Target, an HTH asnC-type domain-containing protein: MSLLHGLDELDLKILFELTKDGHITVPLLSKKLGSNASVLYSRIKRLERRKLIKKFTIDIDDSLLGINVKATVGINRDPKLKVEIHKKLMEVSAIISISEVTGRFDIMMQVHTKDLEELHMVVIDKIGKIDGIQNTETFVELQKTDKDPFYLINDTKI

Starting binder, a nanobody: QVQLQESGGGSVQAGGSLKLSCAASGRGFTVHAMGWFRQAPGQDREFVATIFRSGNTYYADSVKGRFTISRDNAKNTGYLQMNSLKPEDTAVYYCAAFVSRENNPFTFRFYWGQGTQVTVSS

The predicted pose of the binder on its target:
Amino acid sequence: MSLLHGLDELDLKILFELTKDGHITVPLLSKKLGSNASVLYSRIKRLERRKLIKKFTIDIDDSLLGINVKATVGINRDPKLKVEIHKKLMEVSAIISISEVTGRFDIMMQVHTKDLEELHMVVIDKIGKIDGIQNTETFVELQKTDKDPFYLINDTKI
Amino acid sequence: QVQLQESGGGSVQAGGSLKLSCAASGRGFTVHAMGWFRQAPGQDREFVATIFRSGNTYYADSVKGRFTISRDNAKNTGYLQMNSLKPEDTAVYYCAAFVSRENNPFTFRFYWGQGTQVTVSS
């Protein structure tokens, strides 16, 4: 049993079920977990107040919106221009996330576009023209498989 | 390793024409997109035109109708025909290419040329 941050086994089970279906009703959750609905409601509210549950959101099939290409873009950049580069990257609508990383690249980004031609234009016109960008490498996502977080399930295999 | 070599820059009078070339050299690569950017002194780098391997082209509004981009896939060379040149077209023109290796066709790298000067006198 992990006691990190005051979480118990029931808290972890609640979190796991909500990651699978954030729209699940408390009565159905109560039936699934064999726990009192009033207790579950109180636990969920506590997890929200603690900001352990940050928000409820949805998972969209982006291809139905015409988004057919997803890529990871790695860049190196002049550290003297770090703030200016970050600001300009935030203005590129096709960039979905920006991570400062250790290793070969300084920044890794997730980029979503309609097709490969738009991806090339985003990298060439929106990213590549930014002063201080030194190297870029673009990795087109061919397939993505998500797994459940090990720390939310009972049988943890690391 | 892909190297880009620009050529065809120079000086012309307003209303004149120039043709820029960009040759990509190396082994075992595919050029997916080739394009041109320009930068005048004290200005930000500006997109000019891009052509994809498919033949699709894109142009900045400022050059649409006056510039024509093309490519020869067999030679890995892109061309920018610049007609009706204006003094505001004066800049260093940079070729850019988006390429992949034949054995890794979905990992792309972006390369710049060293630039060629275009000067348009009024």

The site pairs a helical stretch of the target, E117 to K129, with a strand, T136 to V140, followed by the loop residue L142. The nanobody's CDR1, CDR2 and framework aromatics cover the helical part. CDR3 touches both parts and makes backbone hydrogen bonds to the strand. Numbering is sequential along each chain and follows no antibody scheme. All structures here are computed, so every effect on binding is a prediction rather than a measurement. Each mutant is compared with its parent, the best design so far.

## Mutant 1: F106->N

F106->N, in CDR3, is predicted to weaken binding. In the parent, F106 rests against target L142 while its backbone hydrogen-bonds to target V140. With asparagine, the nanobody cannot be placed reliably. Asparagine could make the same backbone bond, so the ring probably helps seat this part of the loop.

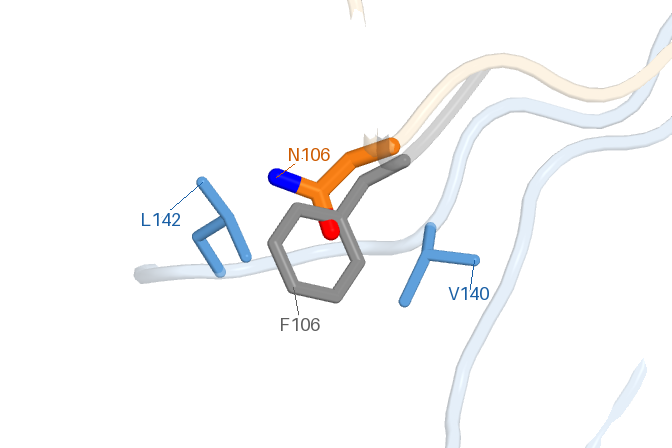
F106->N beside target V140 and L142, with the old side chain in gray, the new one in orange and target residues in blue. Here and below, any dashes link polar atoms that lie close in one sampled model; only those that persist from model to model count as bonds in the text.

## Mutant 2: H32->L

With H32->L in CDR1, the nanobody is far less likely to bind, by the model. H32 lies against target H120, and the mutant has no dependable pose to inspect. Histidine's flat shape or its polarity may supply something that a branched hydrocarbon cannot.

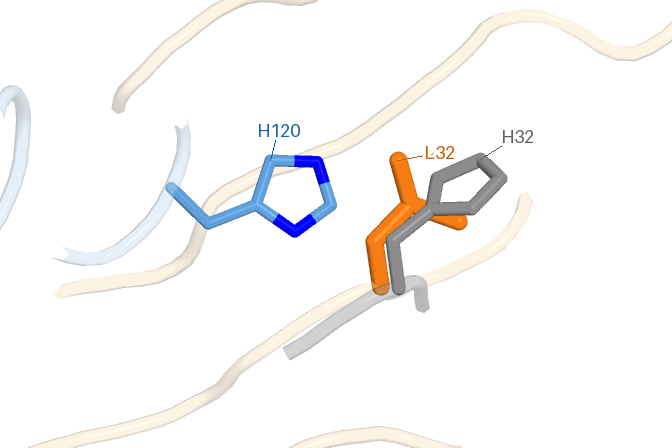
H32->L beside target H120.

## Mutant 3: Y58->R

Predicted affinity is higher with Y58->R, in CDR2. The tyrosine only grazes target E117, whereas arginine lies against target M121, and binder F108 picks up target L116. The long side chain probably offers better reach, and its positive charge may suit a helix bearing several acidic residues. This mutant becomes the parent.

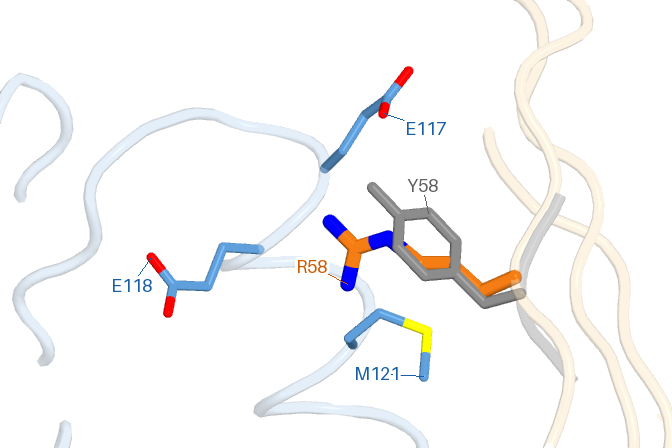
Y58->R with target E117, E118 and M121.

## Mutant 4: F98->D

F98->D, in CDR3, is predicted to strengthen binding. The phenylalanine touches target H120, V123, I124 and T138. Aspartate keeps only H120 and I124, but adds a hydrogen bond to H120.

Nearby, binder T50 gains a hydrogen bond and R58 a salt bridge to target D125, although R58 also nears the like-charged target K126. Binder F37, F47 and T50 lose some packing on the helix. The new polar pairings appear to outweigh these costs, and D98 is carried forward.

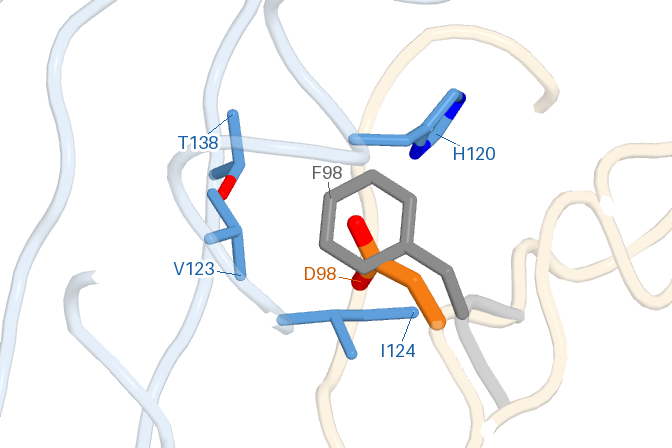
F98->D among target H120, V123, I124 and T138.

## Mutant 5: H32->N + T107->V

H32->N + T107->V, in CDR1 and CDR3, gives a predicted loss. N32 still meets target H120, and V107 still meets target E137 and F139, so the contacts offer no explanation. The mutant gives up both a ring and a hydroxyl, and either could matter.

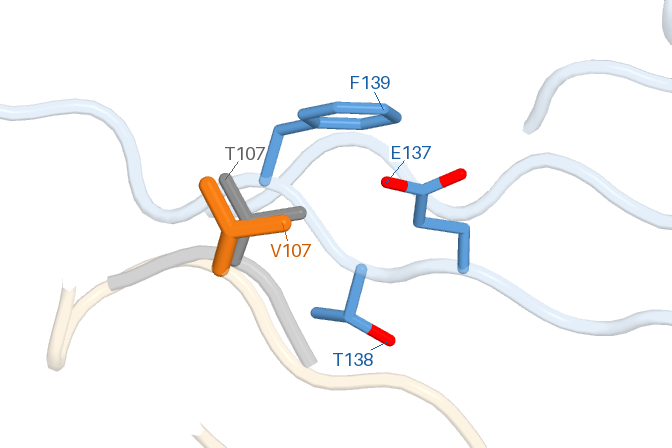
T107->V against target E137, T138 and F139.

## Mutant 6: F106->A

Predicted affinity is much lower with F106->A. The parent's ring covers target V140 and L142, and once it is cut back to a methyl group, no convincing complex emerges. Alanine is nonpolar but presumably too small to hold CDR3 against this patch.

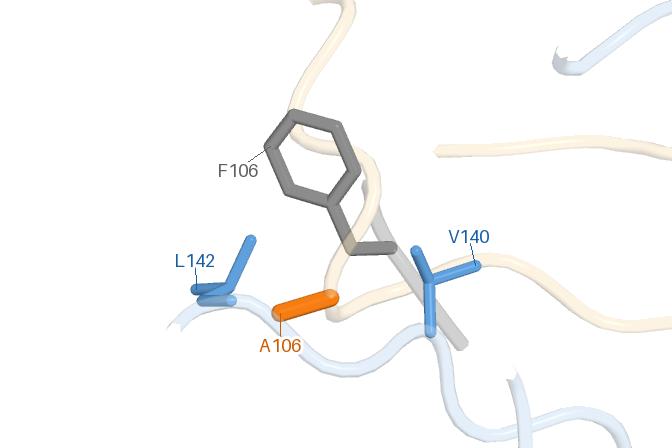
F106->A next to target V140 and L142.

## Mutant 7: R109->K

R109->K, in CDR3, leaves predicted affinity about the same. Lysine stays against target E137 but lacks arginine's salt bridge to it. Binder T107 also loses target E137, and binder F110 loses target V123. The salt bridge seems to add little, at least while a positive charge remains here. The parent keeps R109.

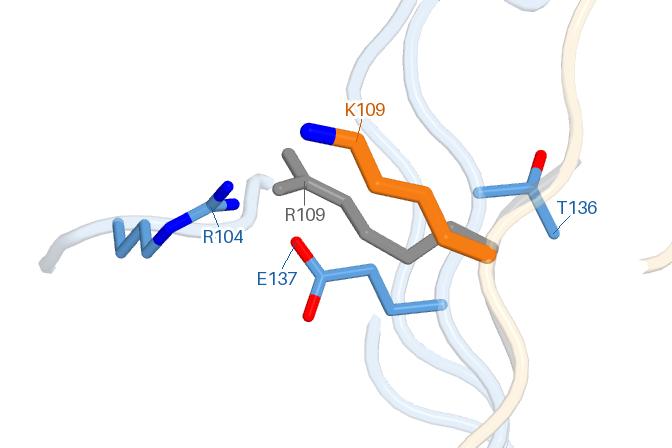
R109->K with target R104, T136 and E137.

## Mutant 8: F106->L + F108->L

The CDR3 pair F106->L + F108->L brings a large predicted loss. In the parent, F106 covers target V140 and L142, while F108 spans the target's helix (L116, H120) and strand (T138, V140). With leucines, the model finds no trustworthy arrangement. Hydrophobicity alone seems insufficient, though the two replacements cannot be judged separately.

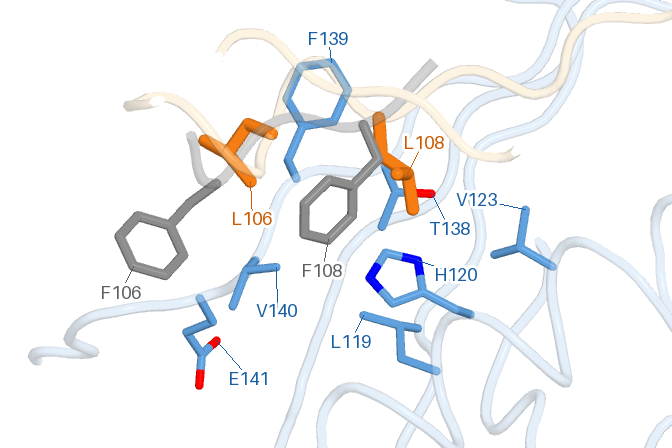
F106->L + F108->L laid onto the parent's pose, with target residues including H120, V123, T138 and V140.

## Mutant 9: A33->P + S54->Y

Combining A33->P + S54->Y, in CDR1 and CDR2, makes the nanobody less likely to bind, by the model. Proline keeps alanine's contact with target H120 and adds target I124, which binder D98 loses. Tyrosine forfeits serine's hydrogen bond to target E117 and finds no lasting partner. The cost could come from proline's constrained backbone, from the change at 54, or from both.

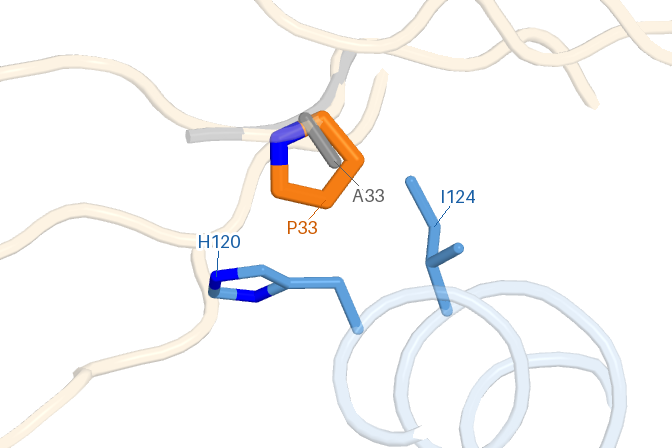
A33->P beside target H120 and I124.

## Mutant 10: F106->I

F106->I is predicted to weaken binding greatly. Isoleucine still touches target V140 and L142, but the backbone hydrogen bond to V140 is gone. Since asparagine and alanine also lose ground, the likely requirement is phenylalanine's particular shape, which may let the side chain pack while the backbone stays paired.

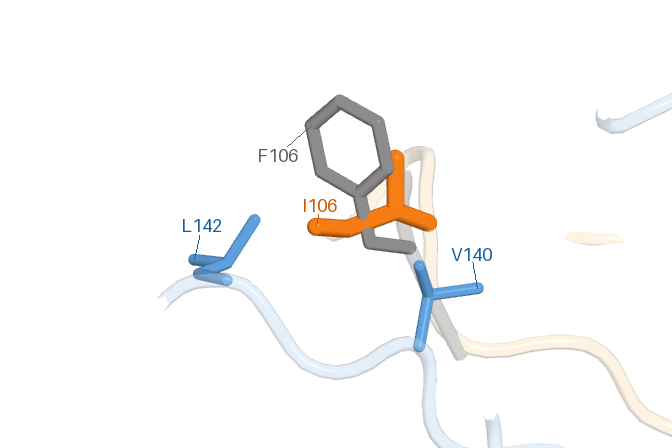
F106->I against target V140 and L142.

## Mutant 11: A33->M

A33->M, in CDR1, produces no clear predicted change. Methionine keeps target H120 and extends to I124. Binder F37, F47 and T50 trade contacts along the helix, and T50 loses its hydrogen bond to target D125. The gains and losses may simply cancel, and the replacement is not kept.

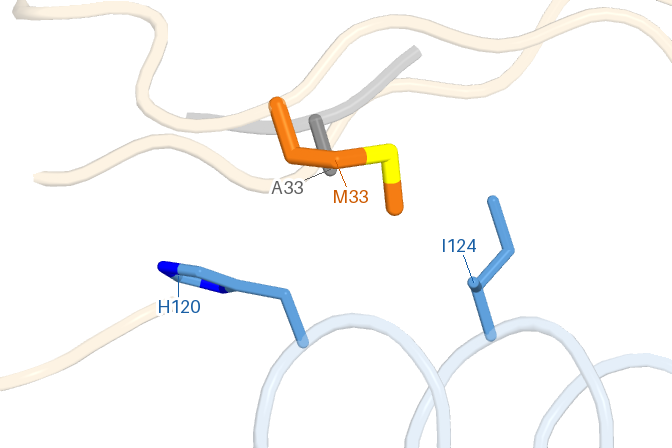
A33->M with target H120 and I124.

## Mutant 12: V31->I + F110->T

V31->I + F110->T, in CDR1 and CDR3, gives a predicted gain. Neither side chain at 31 makes lasting contact with the target. T110 gives up the ring's contacts with target V123, I124 and G128, but stays against target T136 and keeps the backbone hydrogen bond to it.

Binder F37 now reaches target D125, binder W112 reaches target K129, and binder F108 trades target L116 and V140 for V123. Threonine favors strand conformations and may leave its neighbors room to settle, but an indirect effect of I31 cannot be excluded. Both replacements enter the parent.

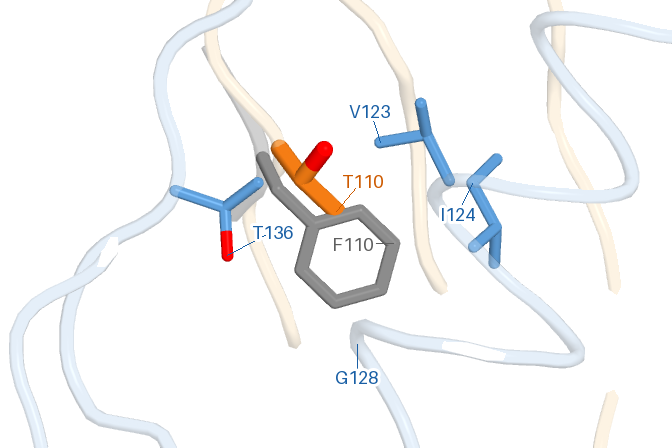
F110->T among target V123, I124, G128 and T136.

## Mutant 13: A33->M

On the new parent, A33->M leaves predicted affinity essentially level. Alanine touches only target H120, whereas methionine adds M121 and I124, and binder A96 and T110 also gain target I124. There is evidently room for a longer side chain, but the extra contact brings no computed benefit. A33 stays.

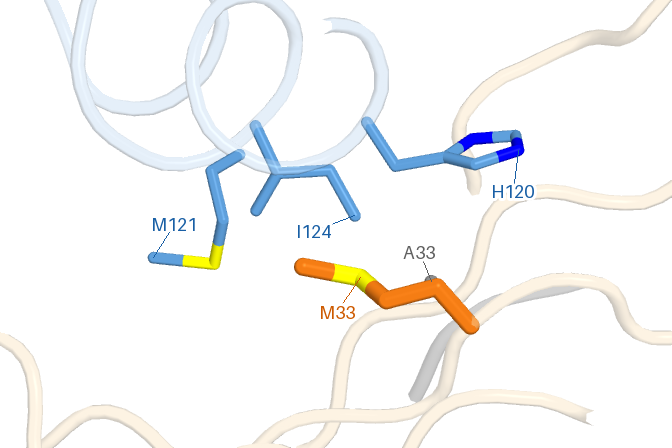
A33->M with target H120, M121 and I124.

## Mutant 14: S54->D + T107->V

With S54->D + T107->V, the nanobody is about as likely to bind as its parent, by the model. Aspartate swaps a hydrogen bond to target E117 for a like charge beside it, while valine preserves the contacts with target E137 and F139. Binder F108 loses target V123, but binder R45 gains a backbone hydrogen bond with target K129, perhaps in compensation.

Neither replacement is kept. Valine's apparent tolerance here hints that H32->N caused the loss in mutant 5, although the backgrounds differ.

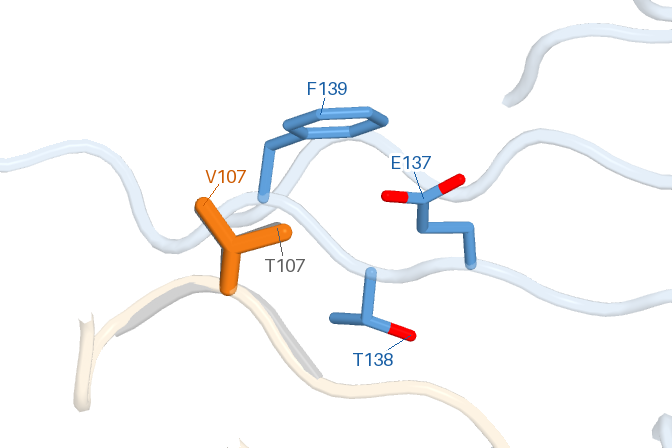
T107->V alongside target E137, T138 and F139.

## Mutant 15: A96->V + D98->A

Predicted affinity is lower for A96->V + D98->A, both in CDR3. Valine firms up a marginal contact with target I124. A98 also touches I124, but loses target H120 and the hydrogen bond to it. Binder F37 and R45 gain target G128, while binder A33 and W112 lose target H120 and K129, respectively. A looser hold on H120 is a plausible cause, though valine may contribute.

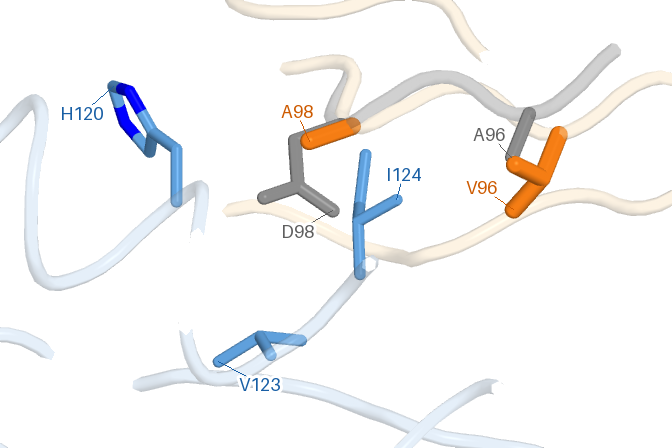
A96->V + D98->A near target H120, V123 and I124.

## Mutant 16: S54->H

S54->H, in CDR2, is predicted to leave binding much as it is. Serine's hydrogen bond to target E117 disappears, histidine finds no stable contact, and binder F108 slips off target V123. That hydrogen bond therefore looks dispensable, perhaps because water replaces it readily. The parent retains S54.

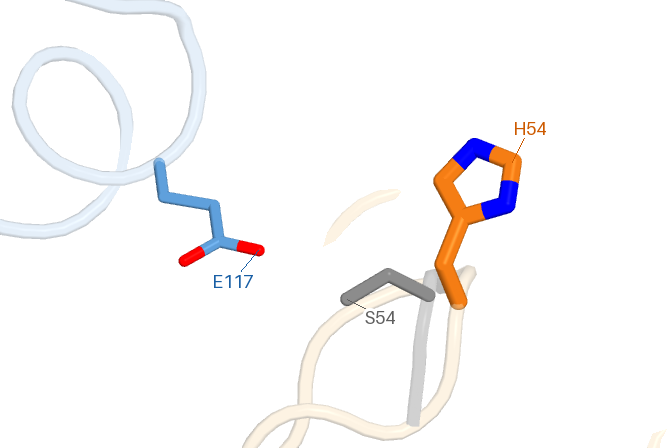
S54->H near target E117.

## Mutant 17: R58->Y + D98->W

A large predicted loss follows from R58->Y + D98->W, in CDR2 and CDR3. Tyrosine exchanges arginine's contact with target M121 for a hydrogen bond to target E117. Tryptophan touches target L119, H120 and T138, but lacks aspartate's hydrogen bond to H120.

Binder H32 and F108 both lose H120, and F108 shifts from target L119 toward V140, suggesting that the bulky indole displaces its neighbors. The mutant also reverses the favorable replacement at 58, so tryptophan cannot take all the blame.

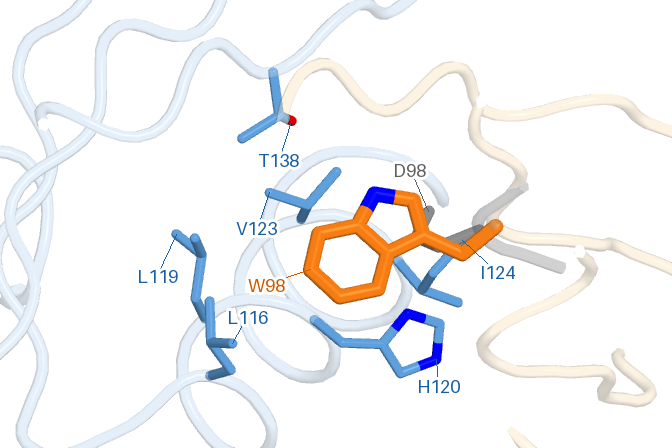
D98->W among target L116, L119, H120, V123, I124 and T138.

## Mutant 18: F106->L + F108->D

F106->L + F108->D is predicted to weaken binding severely. The parent's F106 covers target V140 and L142, and its F108 nestles among target L119, H120, V123 and T138, with a backbone hydrogen bond to T138. The mutant has no reliable placement. Burying a carboxylate in that largely nonpolar spot is probably costly, but losing the ring at 106 could be enough by itself.

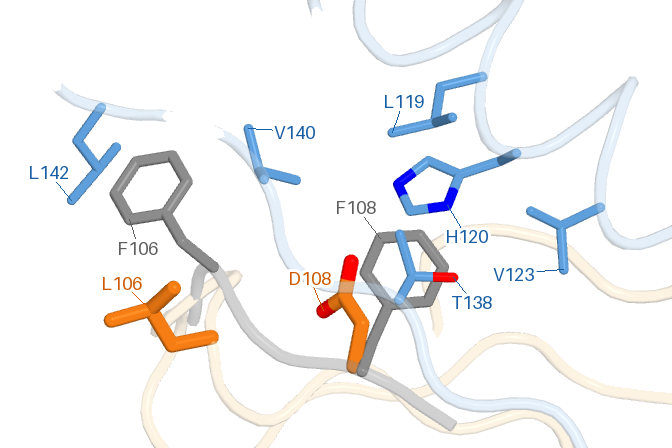
F106->L + F108->D with target L119, H120, V123, T138, V140 and L142.

## The final design

The best design is mutant 12, which carries V31->I + Y58->R + F98->D + F110->T. Its predicted affinity is far higher than that of the starting nanobody, and its interface is modeled with confidence.

Final sequence: QVQLQESGGGSVQAGGSLKLSCAASGRGFTIHAMGWFRQAPGQDREFVATIFRSGNTRYADSVKGRFTISRDNAKNTGYLQMNSLKPEDTAVYYCAADVSRENNPFTFRTYWGQGTQVTVSS

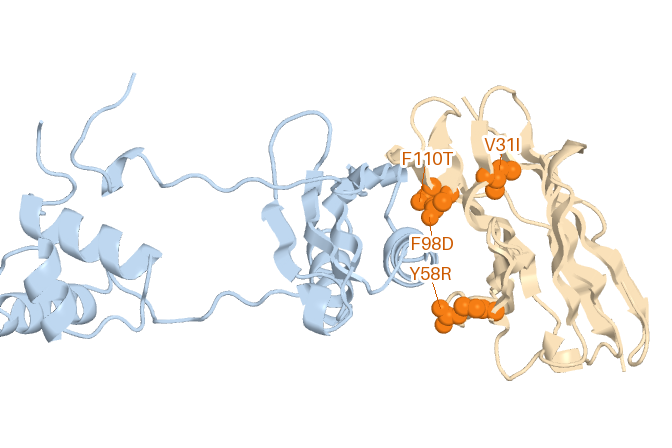
The final complex, with the target in pale blue, the binder in pale orange and the side chains that differ from the start as orange spheres.

## What this target wants

Along the target's strand, the predictions favor a CDR3 whose residues 106, 108 and 110 make backbone hydrogen bonds to target V140, T138 and T136. Phenylalanine at 106 is the clearest preference, since polar, small and branched replacements all do worse. F108 links helix and strand and looks worth keeping, although it is only ever replaced together with F106. Position 110 needs no ring: threonine is favored there, at least alongside I31.

Along the helix, the predictions favor histidine at binder position 32 and a small hydrogen-bonding aspartate at 98, both against target H120. Arginine is preferred to tyrosine at 58, where it lies against target M121; its salt bridge to target D125 does not persist in the final model. Framework residues F37, F47 and W112 cover the helix from M121 to K129, and binder F52 and N56 meet target E117, but none of these is tested. Binder positions 33, 54, 107 and 109 tolerate some replacements without predicted gain.

The predictions argue against removing the ring at 106 or putting leucine at 32, and against bulky aromatics at 98. Extra contact alone does not reliably help: the favored designs keep the strand paired and give target H120 a polar partner.